Antibody variants against a MerR family regulator

The target is a MerR family transcriptional regulator from Pseudomonadota.

Target sequence: MPHAFHLPAQMAELLGDDSLTLEELARACRRAPEWVSEHVEAGVIAPRPAEGSGLVTWRFASTTLVRARRVAELEDCFGADPHLAALTVDLMEEVGELRRQLRQLRPTGPSP

Starting antibody Fv, numbered sequentially along each chain: VH: QVQLVQSGAEVKKPGSSVKVSCKASGGYTKFPIIHWVRQAPGQGLEYLGYIIPENGFTNYNEKFKGRVTITADKSTSTAYMELSSLRSEDTAVYYCARQSHSIPSGGLAYWGQGTMVTVSS VL: DVVMTQSPLSLPVTLGQPASISCRSSQSLLSSDGDNYLYWFQQRPGQSPRRLIYKASNRDSGVPDRFSGSGSGTDFTLKISRVEAEDVGVYYCMQGRQLLKTFGQGTKLEIK

In silico complex, binder last:
Amino acid sequence: MPHAFHLPAQMAELLGDDSLTLEELARACRRAPEWVSEHVEAGVIAPRPAEGSGLVTWRFASTTLVRARRVAELEDCFGADPHLAALTVDLMEEVGELRRQLRQLRPTGPSP
Amino acid sequence: QVQLVQSGAEVKKPGSSVKVSCKASGGYTKFPIIHWVRQAPGQGLEYLGYIIPENGFTNYNEKFKGRVTITADKSTSTAYMELSSLRSEDTAVYYCARQSHSIPSGGLAYWGQGTMVTVSS
Amino acid sequence: DVVMTQSPLSLPVTLGQPASISCRSSQSLLSSDGDNYLYWFQQRPGQSPRRLIYKASNRDSGVPDRFSGSGSGTDFTLKISRVEAEDVGVYYCMQGRQLLKTFGQGTKLEIK
């Protein structure tokens, strides 16, 4: 089982700076493709922005893979409801961002 | 509570455009996917498309591709659906909808009140 | 594209009697996660649609227990054990397995 904060070596090598398809992301999370779709629907994860993209052309960044795996782990390890897992990851990311801003001693404008 | 509040009814001429708004409020998620569905008088439900407000990603029913544009404004939590080159058969009630925040099913759990758009000479 | 076919399209029912609505999809709605991505909606006259059943068999909160959903794969059924006057309206099935949703034609339930 890979460490929660590390990509598996094989997946990291395949990604580089490239993006994943929906099926590749699902496989990396050991979930059905519909799991990815549901989490996009809920706003838990999002594909990369795409200019005038056609149908079914979702691409996912490596940062989204990290987030998605964290959500999946919370669902597996703690039996967390998908919404609760997403909220937990949102809070983890918000805390991380706030800590980064504090280290820079710089106002970032209104926060939610 | 989760609410989707839409703009008021509109009467339009053929060939013009209409832009319907849908303001989302309530719930714990930032701004979930907003779906658009329409219903012509006496007819069934017809899916138009969706937007991911976080990044502006959209996807449309092929039938309306080229005529429909869905946008969102995160600062006001409002989604918009614009339909251009209106025809009389576009007369319908237009709905926005979203999933439940407690079950990420994508099954259109919450619906707006609908916006009647009438296209007539 | 997934085509959703409902039958019957018109359903006159005597008050207090059972009603049954069938929905068939052109493709399986059963995912490898074990869920069927099939949804049922009720639209009372002059109102917005209301979701009754999610993922084939789960009632939404506040939906009376006389409503039940069943089926798997391509064949699904919505049942009303005892029709009441407030049940008048149009019932739609919807597939949610694909990114773009599709609806059945609707079944108009009337009291005869």
């Amino acid at each position: 089982m890979p460490h929660a904060f590390h990509l598996p070596a094989q997946m990291a090598e395949l990604l580089g700076d490239d993006s994943l398809t929906l099926e590749e992301l699902a496989r990396a999370c050991r979930r059905a493709p519909e799991w990815v779709s549901e989490h996009v629907e809920a706003g838990v994860i999002a594909p990369r922005p795409a200019e005038g993209s056609g149908l079914v052309t979702w691409r996912f960044a490596s940062t989204t893979l990290v987030r998605a795996r964290r959500v999946a782990e919370l669902e597996d390890c703690f039996g967390a409801d998908p919404h609760l897992a997403a909220l937990t990851v949102d809070l983890m990311e918000e805390v991380g961002e706030l800590r980064r801003q504090l280290r820079q001693l710089r106002p970032t404008g209104p926060s939610p | 509570q989760v609410q989707l509040v839409q703009s008021g009814a509109e009467v339009k001429k053929p060939g013009s455009s209409v832009k319907v708004s849908c303001k989302a409020s309530g719930g714990y998620t930032k701004f979930p996917i907003i779906h658009w569905v329409r219903q012509a008088p006496g007819q069934g439900l017809e899916y138009l498309g969706y937007i991911i407000p976080e990044n502006g990603f959209t996807n449309y029913n092929e039938k309306f591709k080229g005529r429909v544009t869905i946008t969102a404004d995160k600062s006001t939590s409002t989604a918009y659906m614009e339909l251009s080159s209106l025809r009389s058969e576009d007369t319908a009630v237009y709905y926005c909808a979203r999933q439940s925040h407690s079950i990420p099913s994508g099954g259109l759990a919450y619906w707006g009140q609908g916006t009647m758009v009438t296209v007539s000479s | 594209d997934v085509v959703m076919t409902q039958s019957p399209l018109s359903l006159p029912v005597t008050l207090g009697q059972p009603a049954s609505i069938s929905c068939r999809s052109s493709q399986s709605l059963l995912s490898s996660d074990g869920d069927n991505y099939l949804y049922w909606f009720q639209q009372r006259p002059g109102q917005s649609p209301r979701r009754l059943i999610y993922k084939a068999s789960n009632r939404d909160s506040g939906v009376p227990d006389r409503f039940s959903g069943s089926g798997s794969g391509t064949d699904f059924t919505l049942k009303i054990s005892r029709v009441e006057a407030e049940d008048v309206g149009v019932y739609y099935c919807m597939q949610g397995r694909q990114l773009l949703k599709t609806f059945g034609q609707g079944t108009k339930l009337e009291i005869k």

Every structure and outcome here reflects how a computer model sees the interface, and none was measured in a laboratory.

What does heavy Y50S/S102K do to the starting design? Predicted binding is far weaker. Heavy Y50 lies against target W58 and hydrogen bonds to it, while heavy S102 only grazes target D81 and H83. The variant cannot be placed reliably. Losing the aromatic ring is a plausible cause, but the swaps are not separated. The starting design remains the current lead.

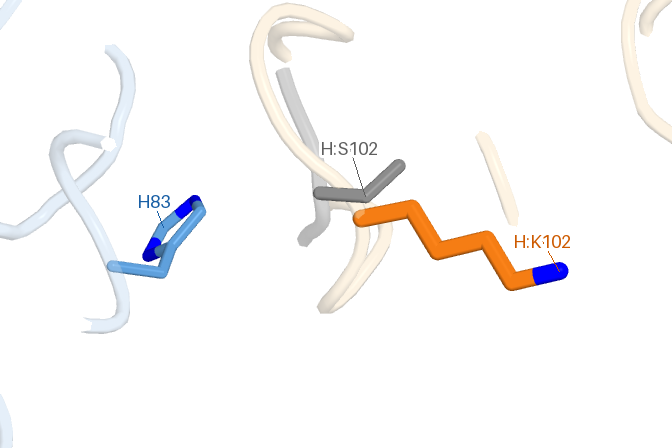
Heavy S102K near target H83, with the old side chain gray, the new one orange and the target blue. The close-ups each come from a single predicted structure, whose polar contacts are dashed; the discussion ignores those that don't recur across predictions.

How does light Y37R fare? The prediction is essentially unchanged, and the swap is not kept. Arginine preserves the contact with target E34 and replaces tyrosine's packing and hydrogen bond at target E38 with a salt bridge, apparently an even trade on this acidic patch.

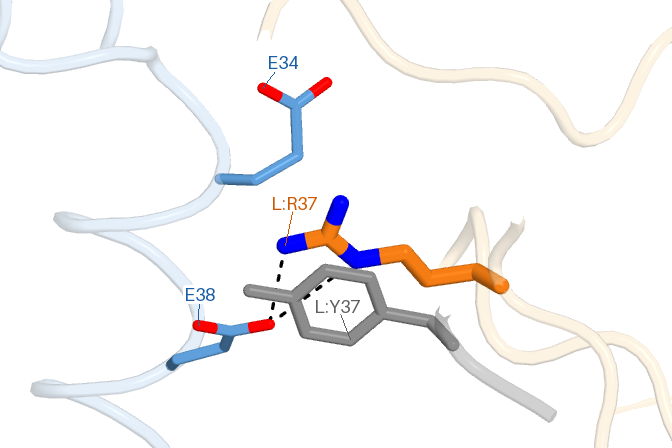
Light Y37R with target E34 and E38.

What comes of heavy Y28R/S105M? There is no clear predicted gain or loss, so the current lead stands. Heavy position 28 trades a glancing contact with target H83 for one with L87. Methionine reaches target E38, H39 and P82, where serine has no lasting partner, but heavy I52 loses target V40. Added contacts need not improve a design.

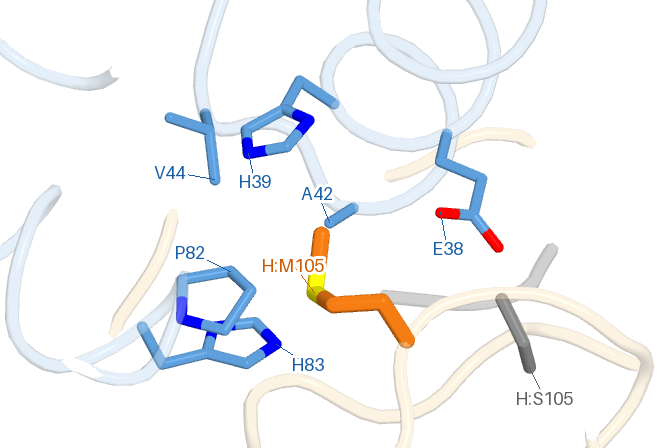
Heavy S105M among target E38, H39 and P82.

What about heavy H101S/G106D? The predicted effect is strongly negative, and both swaps are dropped. In the current lead, heavy H101 makes a backbone hydrogen bond to target H83, and heavy G106 brushes target E41. The variant has no dependable pose, though an aspartate near that glutamate could be repelled.

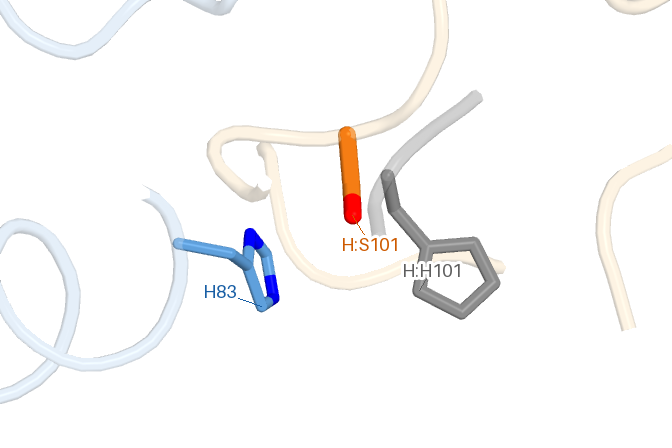
Heavy H101S near target H83, with the variant laid onto the earlier pose.

How does heavy I33Y/N59G compare? It is a better predicted binder and becomes the current lead. Tyrosine keeps isoleucine's contact with target V40 but not E41, and glycine gives up a faint touch on target V56. The antibody shifts, bringing heavy F31 against target G43 and V44, with a hydrogen bond between the F31 and G43 backbones. That new seating may explain the gain, which cannot be assigned to either swap alone.

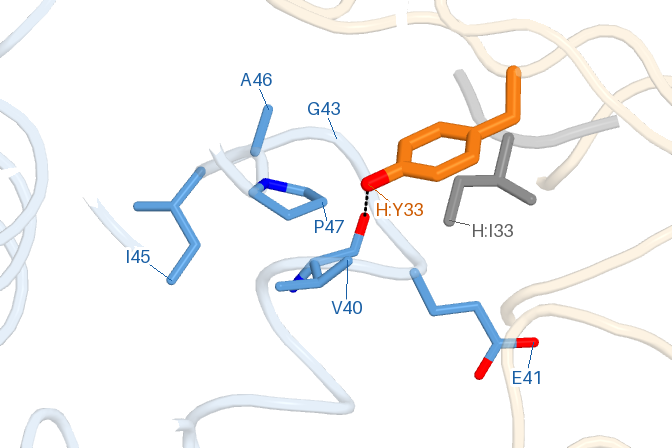
Heavy I33Y with target V40, E41 and G43.

What happens with light G96H? This design is a poorer predicted binder and is set aside. The glycine has no steady target partner and the variant's placement is uncertain, so contacts do not explain the loss. Histidine may simply need more room than the loop offers.

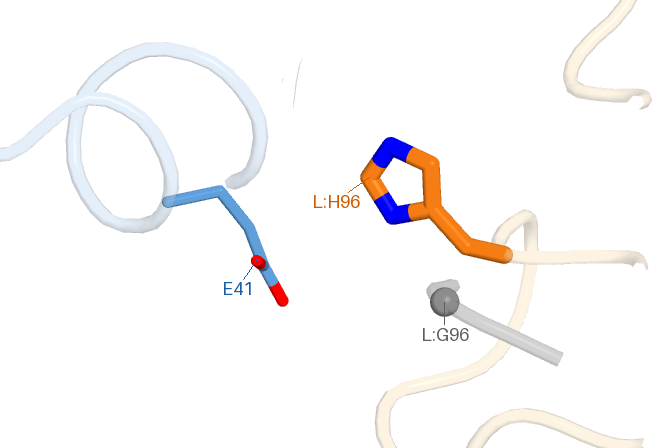
Light G96H near target E41.

Where does heavy Y33M with light L99P leave the design? Predicted binding is stronger, and both swaps enter the current lead. Whereas tyrosine rests only on target V40, methionine also reaches E41 and W58, and its backbone hydrogen bonds to that of E41. Light P99 meets target W58 as leucine does. The pose shifts again: heavy F31 loses its contacts, heavy H35 bonds to target E41, and heavy T29 and P32 settle against target H83 and A42, respectively. A flexible, nonpolar side chain may suit heavy position 33, though the proline could also contribute.

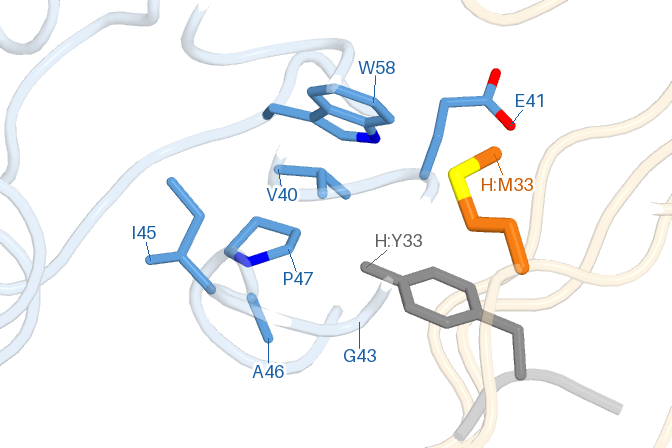
Heavy Y33M with target V40, E41 and W58.

Does heavy T29S/P32A make a difference? The predicted effect is neutral, and the pair is not carried forward. Serine loosens the contact with target H83, while alanine still sits against target A42, suggesting that both positions tolerate smaller residues.

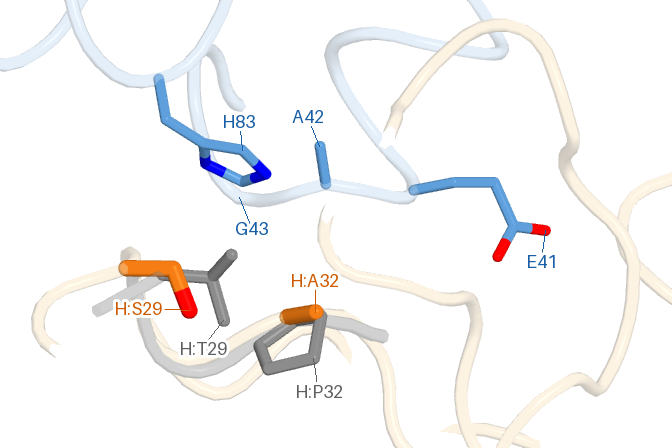
Heavy T29S/P32A with target A42, G43 and H83.

And heavy T29F? Predicted binding holds level, leaving the current lead in place. Phenylalanine leans on target L87 instead of threonine's partner, H83. With small and large residues both tolerated, this position seems undemanding.

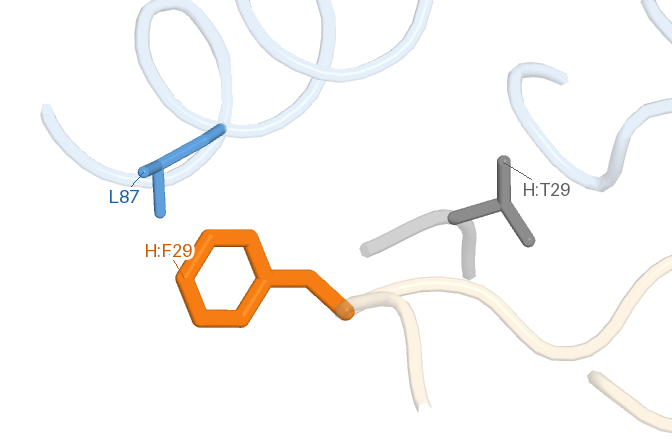
Heavy T29F beside target L87, with the old binder laid onto the new pose.

What follows from heavy P32A/G106D? A large predicted loss rules this design out. Beforehand, heavy P32 touches target A42 and heavy G106 skims target E38; afterwards, no pose is trustworthy. Because P32A is tolerated alongside T29S, and both designs containing G106D fare badly, suspicion falls on the aspartate. It adds bulk and negative charge near target glutamates.

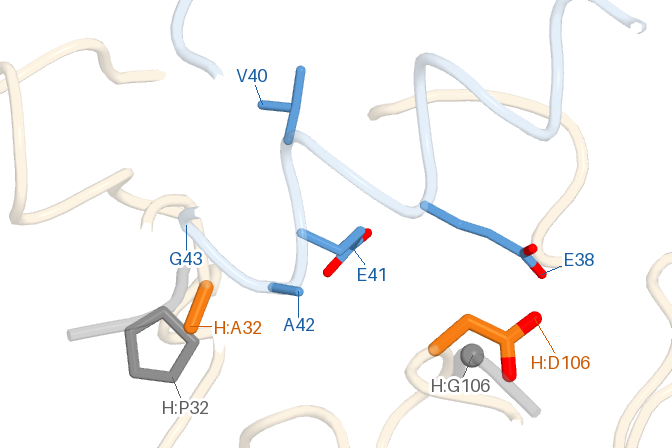
Heavy P32A/G106D near target E38, E41 and A42, with the variant laid onto the earlier pose.

What does heavy G59N, a return to the starting residue, do? The predicted effect is positive, making this the current lead. Asparagine rests against target V56, whereas glycine makes no stable contact. That packing probably accounts for the gain, and it suggests that the earlier I33Y/N59G pair owes its advantage to tyrosine, although the surroundings differ.

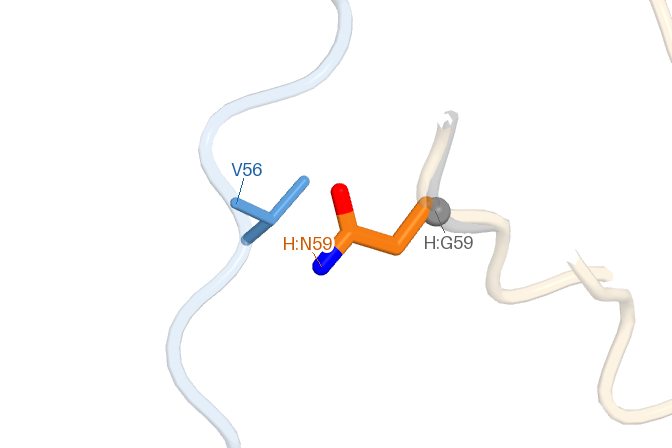
Heavy G59N beside target V56.

How does the design respond to heavy M33E? It becomes a far poorer predicted binder, so methionine stays. Heavy M33 lies against target E41 and W58 and shares a backbone hydrogen bond with E41. The variant cannot be positioned with confidence, but glutamate would plausibly put like charges together and spoil nonpolar packing.

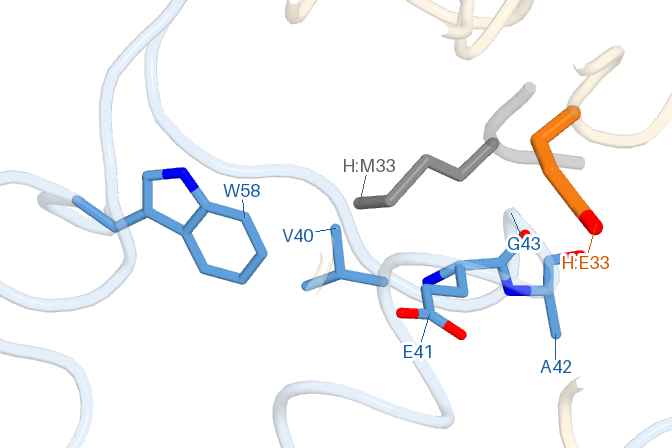
Heavy M33E with target V40, E41 and W58.

What is the effect of heavy P104L? Predicted binding is about the same, and proline is retained. It makes only marginal contact with target E38, and leucine finds no consistent partner, so this side chain appears to contribute little.

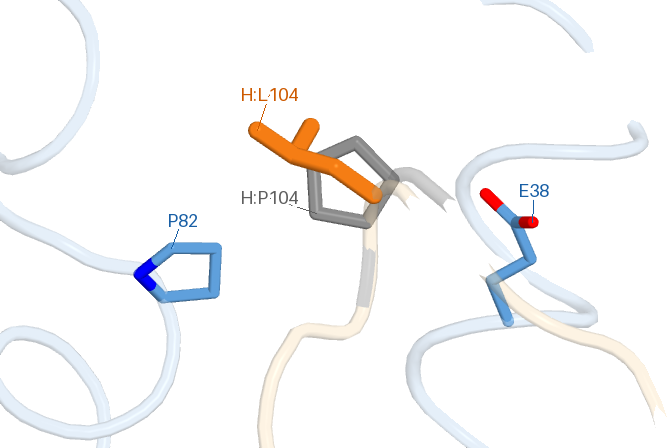
Heavy P104L near target E38 and P82.

How does heavy F57Y/Q99R turn out? The result is a predicted loss, and neither swap is kept. Tyrosine retains target P47, A50 and W58 but loses V56, as does heavy N59. Arginine still touches target E41 and A42 but lacks glutamine's hydrogen bond to the A42 backbone. Light Y37 gains a hydrogen bond to target E38, while light D33 brings a like charge close to it. Either swap could be responsible.

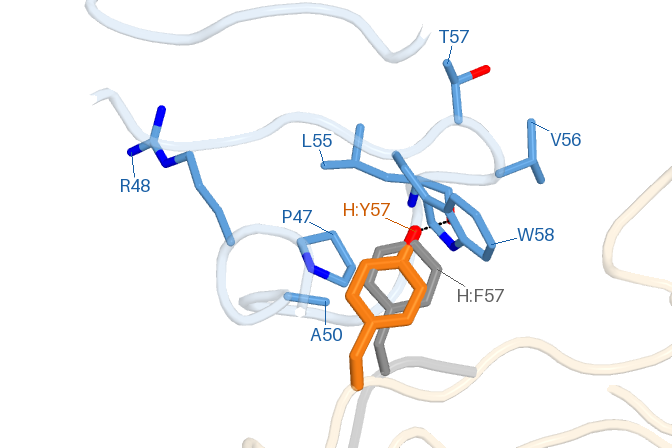
Heavy F57Y among target P47, A50, V56 and W58.

What if the pair is heavy M33P/F57Y? Predicted binding is much weaker, and the current lead is unchanged. The swaps alter both methionine's site at target E41 and W58 and phenylalanine's site along target P47, A50, V56 and W58. With no reliable structure for the variant, their separate effects are unclear.

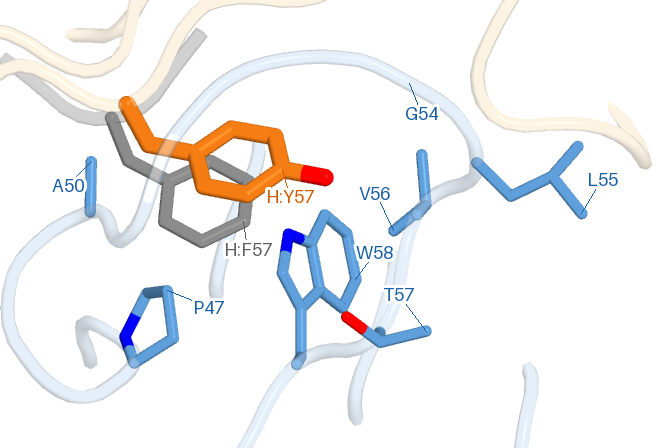
Heavy F57Y with target P47, V56, T57 and W58.

Does heavy I103Y change the picture? The prediction hardly moves, and isoleucine stays. It contacts target E38, H39, A42 and P82, whereas tyrosine keeps only P82. The contacts do not explain why this narrower footprint is tolerated.

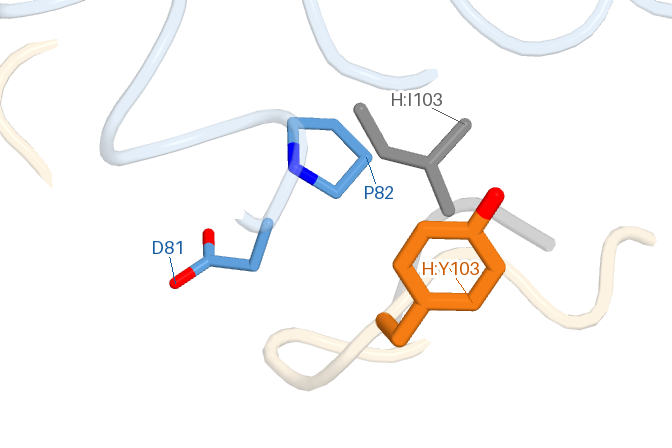
Heavy I103Y near target D81 and P82, with the old binder laid onto the new pose.

What does heavy M33P do alone? It brings a large predicted loss and is discarded. Proline touches target E41 and G43 but loses methionine's W58 contact and backbone hydrogen bond to E41, plausibly because it is short and has no backbone NH. Heavy K30 also loses its salt bridge with target D90. This swap could therefore account for the M33P/F57Y result by itself.

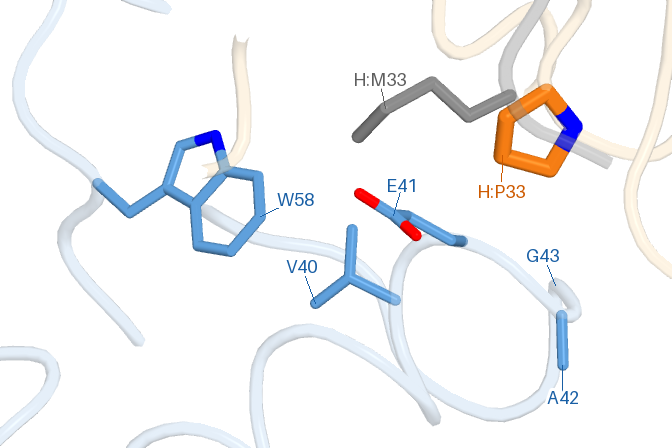
Heavy M33P with target E41, G43 and W58.

The best design overall is the one reached with heavy G59N. It differs from the start only by heavy I33M and light L99P, and it is a far better predicted binder, with a moderately confident modelled interface.

Its sequence: VH: QVQLVQSGAEVKKPGSSVKVSCKASGGYTKFPMIHWVRQAPGQGLEYLGYIIPENGFTNYNEKFKGRVTITADKSTSTAYMELSSLRSEDTAVYYCARQSHSIPSGGLAYWGQGTMVTVSS VL: DVVMTQSPLSLPVTLGQPASISCRSSQSLLSSDGDNYLYWFQQRPGQSPRRLIYKASNRDSGVPDRFSGSGSGTDFTLKISRVEAEDVGVYYCMQGRQPLKTFGQGTKLEIK

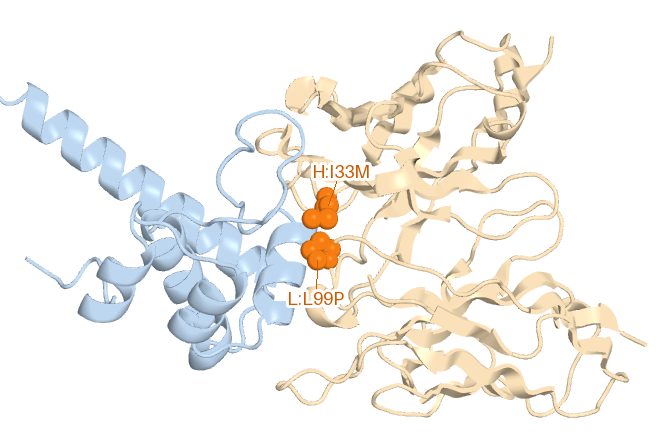
The whole final complex, with the target pale blue, the binder pale orange and side chains that differ from the start as orange spheres.

So what does this target want from a binder? The predictions favor methionine at heavy position 33, reaching target W58 while its backbone bonds to E41. Rings and nonpolar side chains surround target W58 through heavy Y50, I52 and F57 and light P99, and asparagine is preferred to glycine at heavy position 59, beside target V56.

The target's glutamates meet positive or hydrogen-bonding partners: light R97 and S31 at E34, light K55 at E38, and light K101 and heavy H35 at E41. These roles rest on the modelled structure alone, since no swap tests them.

The predictions argue against glutamate or proline at heavy position 33, histidine at light position 96 and probably aspartate at heavy position 106. Less certainly, because the evidence comes from paired swaps, they favor keeping heavy Y50, F57, Q99 and H101. Heavy positions 28, 29, 32 and 103 to 105, and light position 37, tolerate change without a predicted gain.